# Designing a minibinder against ribose 5-phosphate isomerase B

The target was ribose 5-phosphate isomerase B from the Bacteroidota/Chlorobiota group, possibly a single domain of it: MGVEFRTAGQADTPPPKPTGPRKVAIGSDHGGFALKAELTPFLESLGWAVHDVGTHSEESCDYPDFAYATARMVADGRARLGIMIDGAGLGSAMVCNKVYRIRAASPYNEFTAWNARAHNDANVLTLGSRTLGIEVCKSIVRVFLETDFEGGRHAKRVGKISDVDEAYRGKQ

The starting binder was a three-helix protein of 65 residues: MDVKDLENIIELKAHRNKWTFDEAVEYLYKKVEKLRAKGNEKLAKLYQEVREIFKRRAEEARRRQ

Predicted starting complex, target first:
């Protein structure tokens, strides 16, 4: 009665067009502060409004606080995409991936940045300020922000990531 | 950084320290005092706004008893 049958090929429909403002959240710990400061005007030059969640100095701080704030901006629909920077970028990705509806990736070149968007529908990007030079970071963020999710067969696989999250969310 | 960003960060801190809402309110009060003593009025105002949010949540929690 409440079950609708799907037509063949319905799972292959293109993903919905992005809605909401062209806004990117950016965050960092102290180790990523300088890189964040360099990237912010670059992101603006690409036509993105930038919302900076902190930190605002090089004073020592805990990356999970700002990774969480960055992820929440995206999860809550206040930004379309997010960028979080710490020393290696890996811990921040772990934190972001604990936030419901977040798929964080840590690309290290243009191809991995493209794949994160095009095939994985990643919505948060993490960068390591101690491992990546500024020109590589600019290349990564440009590709990440300019690449759309392709949908199709990739939507099914991304859906399995969501299934894993749903199966274990709230477990004892 | 805005009020919501800071609220999210403080919620995480409160979770780690197992604070009641009243304990979070006290932390935030002390933080506002320190920031104003250093002349950082912009950040002090953000902390004060988050403190008010947590005060309302503390009042709501007491009503549930």
């Amino acid at each position: 009665m409440g079950v609708e049958f799907r037509t063949a090929g319905q799972a292959d429909t293109p993903p919905p067009k992005p809605t909401g403002p062209r806004k990117v959240a950016i965050g960092s710990d102290h180790g990523g502060f300088a890189l964040k400061a360099e990237l912010t005007p670059f992101l603006e030059s690409l036509g993105w409004a930038v919302h900076d969640v902190g930190t605002h100095s090089e004073e020592s701080c805990d990356y999970p606080d700002f990774a969480y704030a960055t992820a929440r901006m995206v999860a809550d629909g206040r930004a379309r995409l997010g960028i979080m920077i710490d020393g290696a970028g890996l811990g921040s990705a772990m934190v972001c991936n604990k936030v419901y509806r977040i798929r964080a990736a840590s690309p290290y070149n243009e191809f991995t940045a493209w794949n994160a968007r095009a095939h994985n529908d990643a919505n948060v990007l993490t960068l390591g300020s101690r491992t990546l030079g500024i020109e590589v970071c600019k290349s990564i963020v440009r590709v990440f922000l300019e690449t759309d999710f392709e949908g199709g067969r990739h939507a099914k696989r991304v859906g399995k990531i969501s299934d894993v999250d749903e199966a274990y969310r709230g477990k004892q | 950084m805005d009020v919501k960003d800071l609220e999210n960060i403080i919620e995480l801190k409160a979770h780690r320290n197992k604070w009641t809402f009243d304990e979070a309110v006290e932390y935030l009060y002390k933080k506002v005092e320190k920031l104003r003593a250093k002349g950082n009025e912009k950040l002090a105002k953000l902390y004060q706004e988050v403190r008010e949010i947590f005060k309302r949540r503390a009042e709501e929690a007491r009503r549930r008893q």

The binder's N-terminal loop and first helix lay across a target strand (H51 and D52), the loop following it (V53 and H56), and a helix presenting D65, F66, Y68, A69 and R72, with R78 just beyond. Nothing was tested in the laboratory, so all structures and effects on binding are computed predictions.

Each variant was compared with the parent sequence, meaning the best design up to that point. Changed residues always belong to the binder.

## The N-terminus and first helix

The first variant was M1->N/D2->S. Binder M1 shared a backbone hydrogen bond with target D52 and rested on V53 and H56, while binder D2 touched target H51 and formed a salt bridge with R78. The pair was predicted to be very harmful, and no reliable complex emerged. Losing a nonpolar side chain and a charge together may have loosened this end.

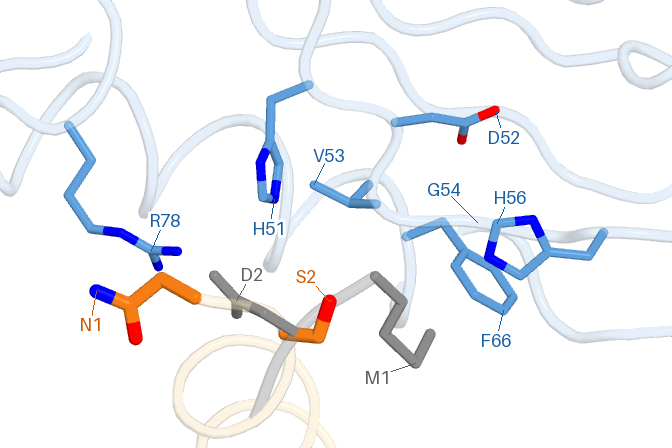
M1->N/D2->S laid onto the parent's pose near target H51, D52, V53, H56 and R78, with old side chains gray, new ones orange and target residues blue. Here and below, any dashes link polar atoms that lie close in one sampled model; the discussion ignores those that don't recur across predictions.

K4->F/I9->W/L12->F put aromatic rings along helix 1, where K4 had touched target R78, I9 had nestled against target D65, F66 and A69, and L12 had met target Y68. The variant ranked far lower and could not be placed with confidence. Tryptophan may have been too bulky for the space that isoleucine filled.

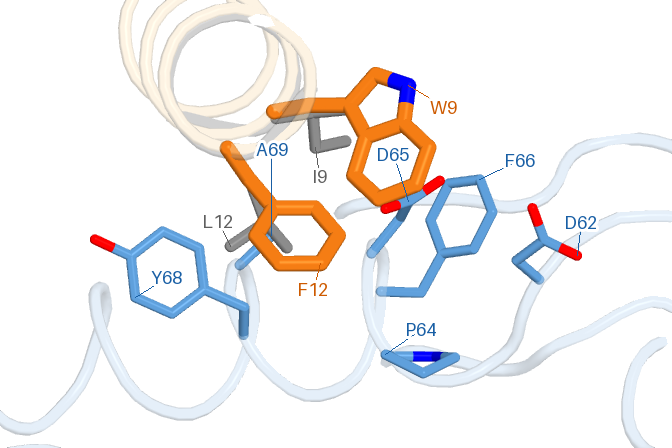
I9->W and L12->F superimposed on the parent's pose beside target D65, F66, Y68 and A69.

D2->E/N8->Y/I9->M altered the residues at target R78 and F66, along with N8, which touched target Y68 and hydrogen-bonded to R72. It ranked lower. The tyrosine spread along the target helix and bonded to D76 and the R72 backbone. However, binder E2 missed target R78, M9 missed target D65, and M1 lost its bond to target D52. Those losses apparently outweighed the added surface.

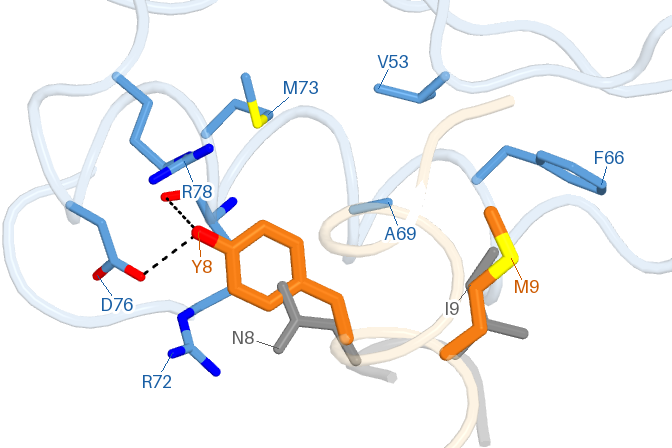
N8->Y and I9->M near target F66, A69, R72, M73 and D76.

R16->S/A61->K changed residues in helices 1 and 3 that had no lasting contact with the target. This was predicted to be helpful, and the variant became the parent sequence. Neither new side chain engaged the target, but binder K13 gained a salt bridge with target D65, so the benefit may have been indirect.

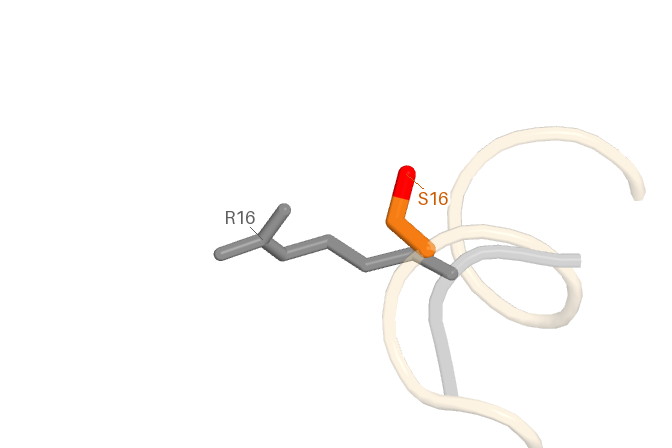
R16->S, with no target residue near enough to be drawn.

N8->F/I9->N swapped the polar and nonpolar characters of the binder residues facing target R72 and F66. The variant ranked far lower, with no dependable binding geometry. Phenylalanine could not supply the hydrogen bond to target R72, and asparagine probably suited the nonpolar patch at target F66 and A69 poorly.

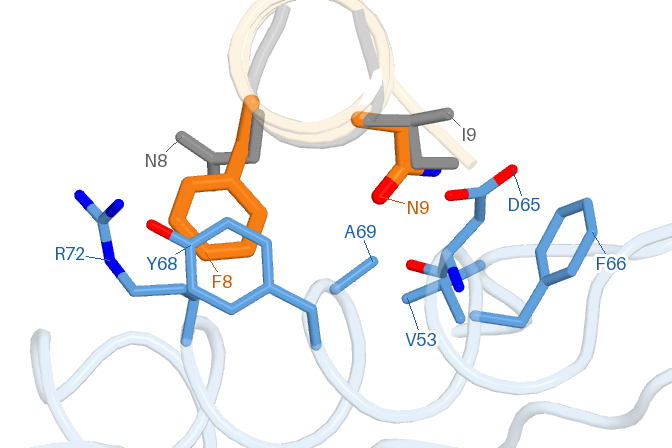
N8->F/I9->N overlaid on the parent's pose by target F66, Y68, A69 and R72.

## Around target D65 and Y68

In L12->V/K13->L/L43->E, the old residues touched target Y68, D65 and H56, respectively, the last from helix 3. The predicted harm was large, and the binder's position became uncertain. The changes shortened one nonpolar contact, removed a salt bridge and charged another nonpolar contact, any of which could have mattered.

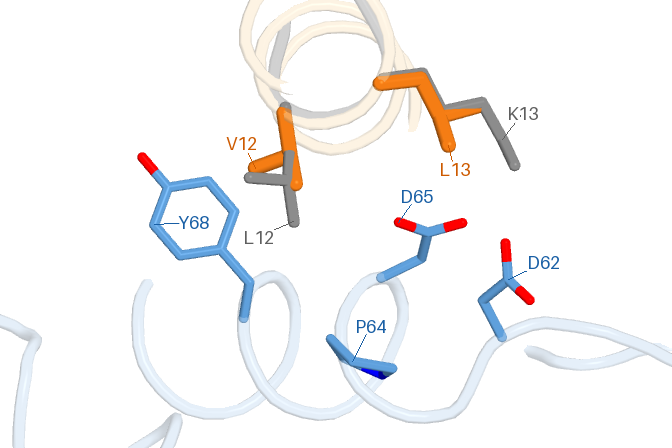
L12->V and K13->L placed on the parent's pose near target D62, P64, D65 and Y68.

D2->A/L12->F/K34->R changed the partners of target R78 and Y68, plus a helix 2 lysine paired with target E59. The result ranked lower. Binder F12 reached target P64 and D65 as well as Y68, and R34 kept the salt bridge. But A2 only grazed target H51 and R78, and N8 lost its bond to target R72, plausibly costing more than the ring added.

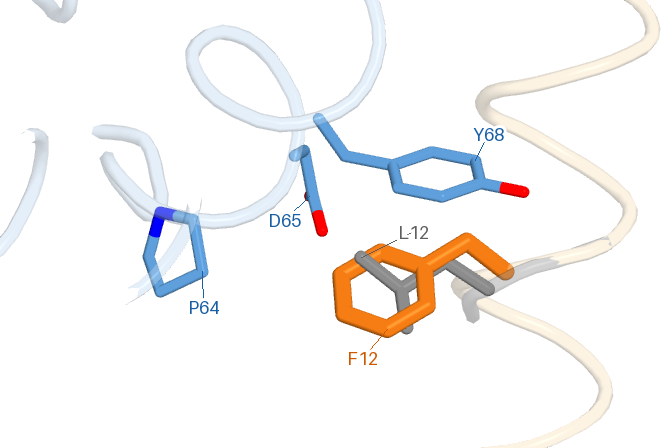
L12->F against target P64, D65 and Y68.

K4->D/L12->N/L43->M replaced a lysine lying on target R78, near the like charge of R72, and the leucines on target Y68 and H56. The combination was predicted to be harmless, ranking about level, and the parent sequence was kept. The binder shifted: D4 paired with target R6 and R78, N12 hydrogen-bonded to target D65, and M43 stayed on target H56. These gains may have been offset by D4 approaching the acidic target D76 and D2 leaving target H51.

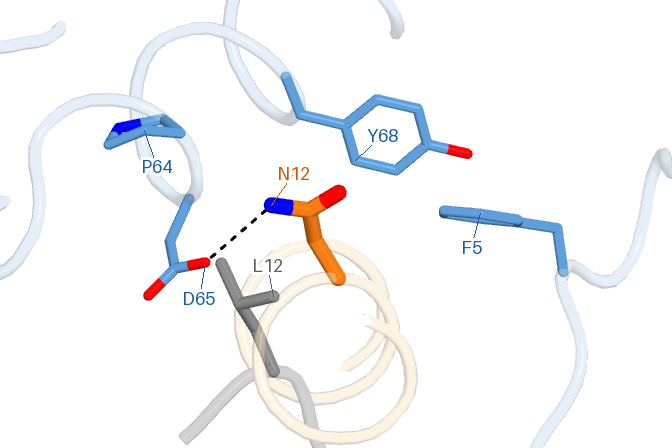
L12->N among target F5, P64, D65 and Y68.

E11->L/L12->Y/F21->Y combined the position on target Y68 with two that lacked steady contacts, in helices 1 and 2. It ranked higher and became the parent sequence. Binder Y12 now lay against target F5, P64, D65 and Y68, Y21 met target V3, and L11 brushed the same N-terminal tail. Enlisting this largely nonpolar stretch of the target probably compensated for binder N8 slipping off target Y68 and R72.

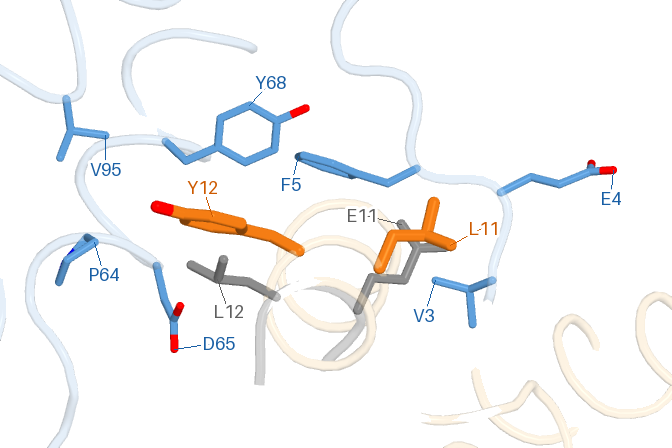
L12->Y and E11->L near target V3, E4, F5, P64, D65 and Y68.

## The target's N-terminal tail and the strand edge

D5->F/Y12->L/Y21->F removed the tyrosines on target F5 and V3. It also replaced D5, which hydrogen-bonded to target H51, touched V53 and paired with R78. This was predicted to be strongly harmful, leaving no trustworthy pose. A phenyl ring could make neither of the aspartate's polar interactions, though the reversions may also have contributed.

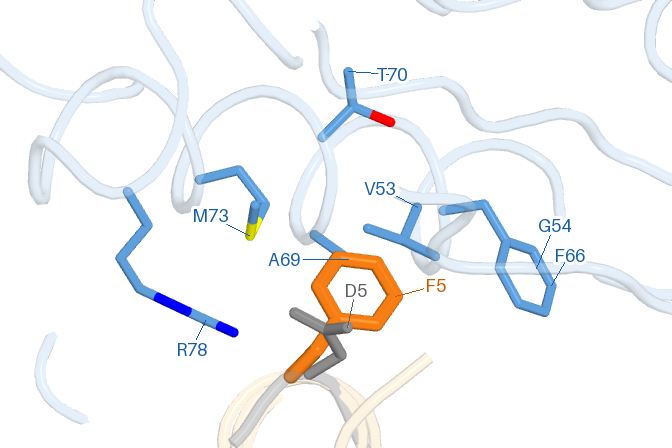
D5->F laid onto the parent's pose near target V53, F66, A69, M73 and R78.

M1->R/Y12->V/Y21->W changed the binder's contacts with target V53 and H56, with the surface around target Y68, and with target V3. It ranked far lower, and the complex was poorly defined. Valine was probably too short to span the tyrosine's site, but the other changes were not tested separately.

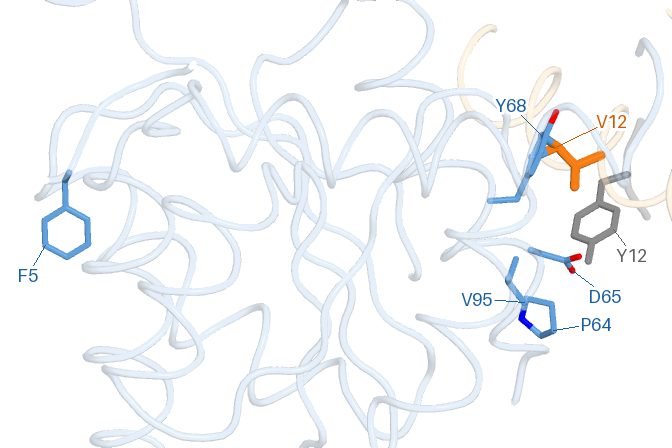
Y12->V beside target F5, P64, D65 and Y68.

D2->E/K38->L/F54->A lengthened the acid paired with target R78 and replaced residues in helices 2 and 3 that skimmed target E59 and V3. Great harm was predicted, and no convincing pose was found. Glutamate at position 2 had missed target R78 before, and removing the phenylalanine may have weakened the binder's own core.

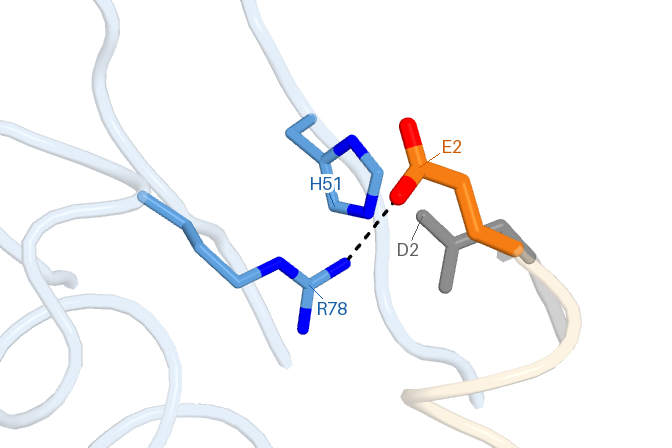
D2->E near target H51 and R78.

D5->Q/F54->Q/R64->F altered the hydrogen-bond partner of target H51, the ring skimming target V3, and a helix 3 arginine without steady contacts. The variant fell far below the parent sequence and had no settled position. Glutamine may have been too long at position 5 or too polar at position 54.

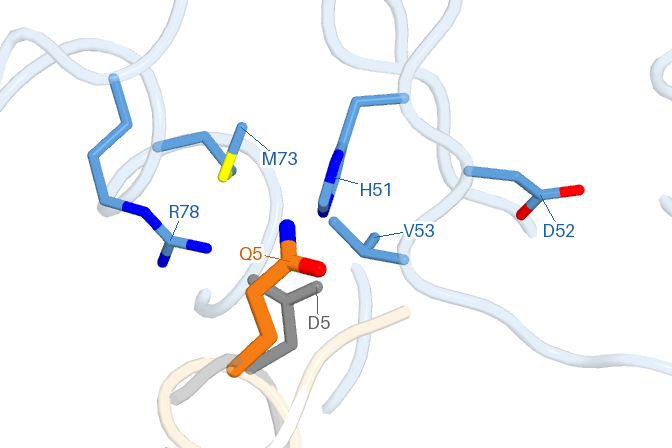
D5->Q superimposed on the parent's pose by target H51, V53, M73 and R78.

Y12->L/Y21->F/E23->Q reverted the tyrosines on target F5 and V3 and neutralized a helix 2 residue away from the interface. It ranked lower. Binder F21 still touched target V3, and N8 regained target Y68 and R72, but L12 did not reach target P64 or D65. This pointed to the broad contact of Y12 as the likelier source of the earlier gain.

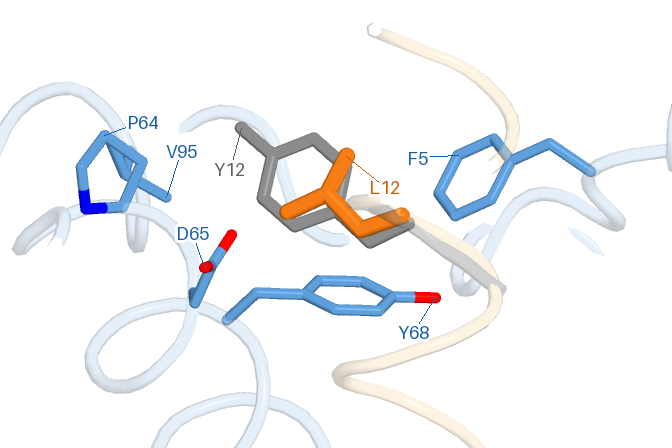
Y12->L near target F5, P64, D65 and Y68.

M1->L/L11->A/Y21->A changed the methionine on target V53 and H56 and trimmed two side chains facing the target's tail. It was predicted to be very harmful. Binder L1 kept the backbone bond to target D52 and the contact with V53 but lost H56, while both alanines only brushed the tail. Reduced packing in both regions was the likely cause.

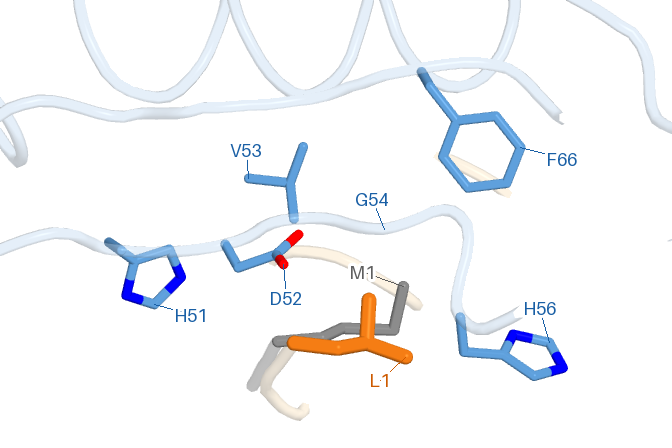
M1->L beside target D52, V53 and H56.

M1->Q/K4->Q/K61->R replaced the same methionine, the lysine on target R78, and K61, which by now touched the target's own M1 and bonded to its G2 backbone. The ranking dropped sharply, and the model gave no firm placement. Every variant lacking binder M1 had done poorly, suggesting that its long, nonpolar side chain mattered, although it was never changed alone.

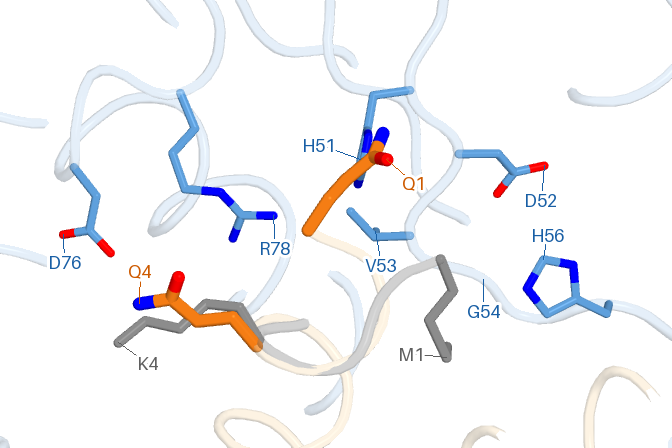
M1->Q and K4->Q overlaid on the parent's pose near target D52, V53, H56, D76 and R78.

## The face of the target helix

N8->M/Y12->W/Y21->I changed an asparagine now only loosely touching target Y68, R72 and D76, together with the tyrosines on target F5 and V3. It ranked far lower, without a credible pose. Tryptophan may have overfilled the site at position 12, or isoleucine may have fitted poorly at position 21.

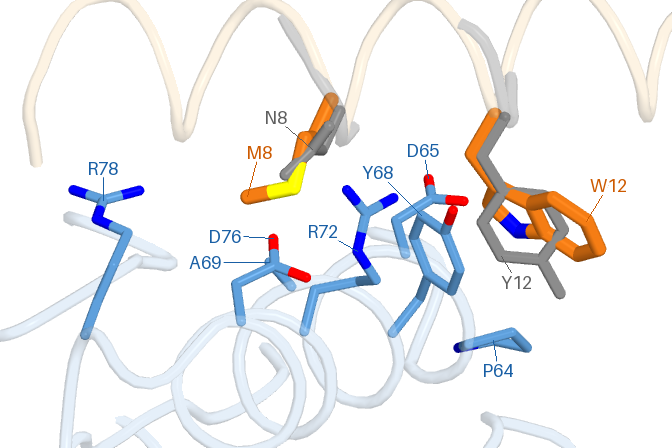
Y12->W and N8->M near target P64, D65, Y68, R72 and D76.

D5->N/N8->D/L46->I changed the aspartate bound to target H51 and R78, that same loosely held asparagine, and a helix 3 leucine without steady contacts. The set was predicted to be helpful and was carried forward. Binder N5 gave up the salt bridge but kept the hydrogen bond to target H51 and the contact with V53. D8 paired with target R72 despite the nearby like charge of D76, and I46 stayed off the interface. The acid may have been more useful at position 8, since binder D2 still served target R78.

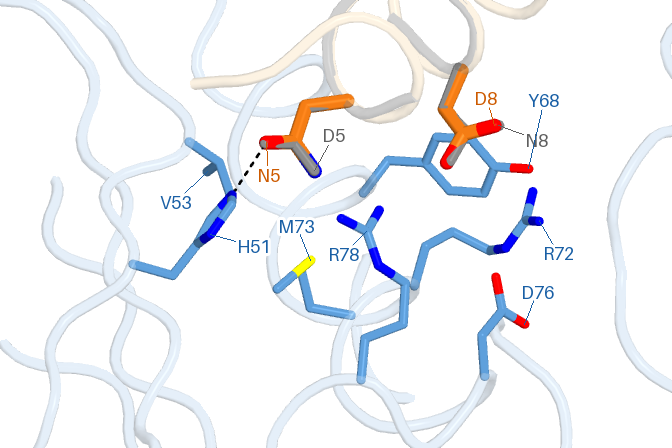
D5->N and N8->D among target H51, V53, R72, D76 and R78.

## The complete interface

That variant was the best overall and ranked far higher than the start, with a confidently predicted interface: MDVKNLEDIILYKAHSNKWTYDEAVEYLYKKVEKLRAKGNEKLAKIYQEVREIFKRRAEEKRRRQ

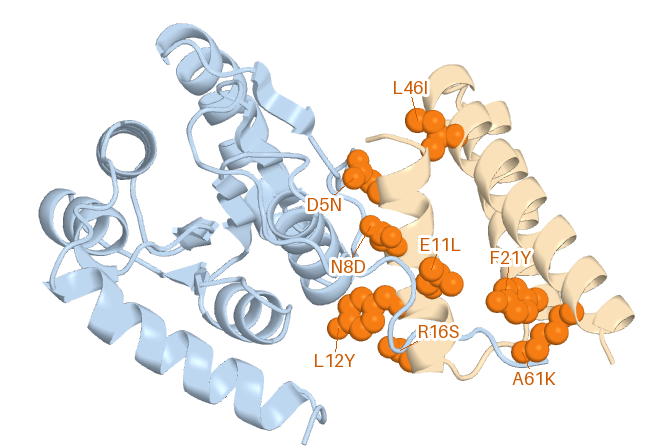
The final complex, with the target pale blue, the binder pale orange and side chains that differ from the start shown as orange spheres.

Because changes came in groups, the preferences at single positions are inferences. At the strand edge, the predictions favored methionine at binder position 1 on target V53 and H56, aspartate at 2 for target R78, and a short hydrogen-bonding residue at 5 for target H51. Along the target helix, they favored aspartate at binder position 8 for R72, isoleucine at 9 on F66 and A69, tyrosine at 12 between Y68 and the tail's F5, and lysine at 13 for D62 and D65. The target's tail was further held by binder Y21, F54 and K61 and by the backbone of W19, while binder K34 and K38 paired with target E59 and L43 covered target H56.

The predictions argued against replacing binder M1, D2 or I9, placing longer side chains at 5 or 8, using valine or tryptophan at 12, and trimming the side chains that faced the target's tail.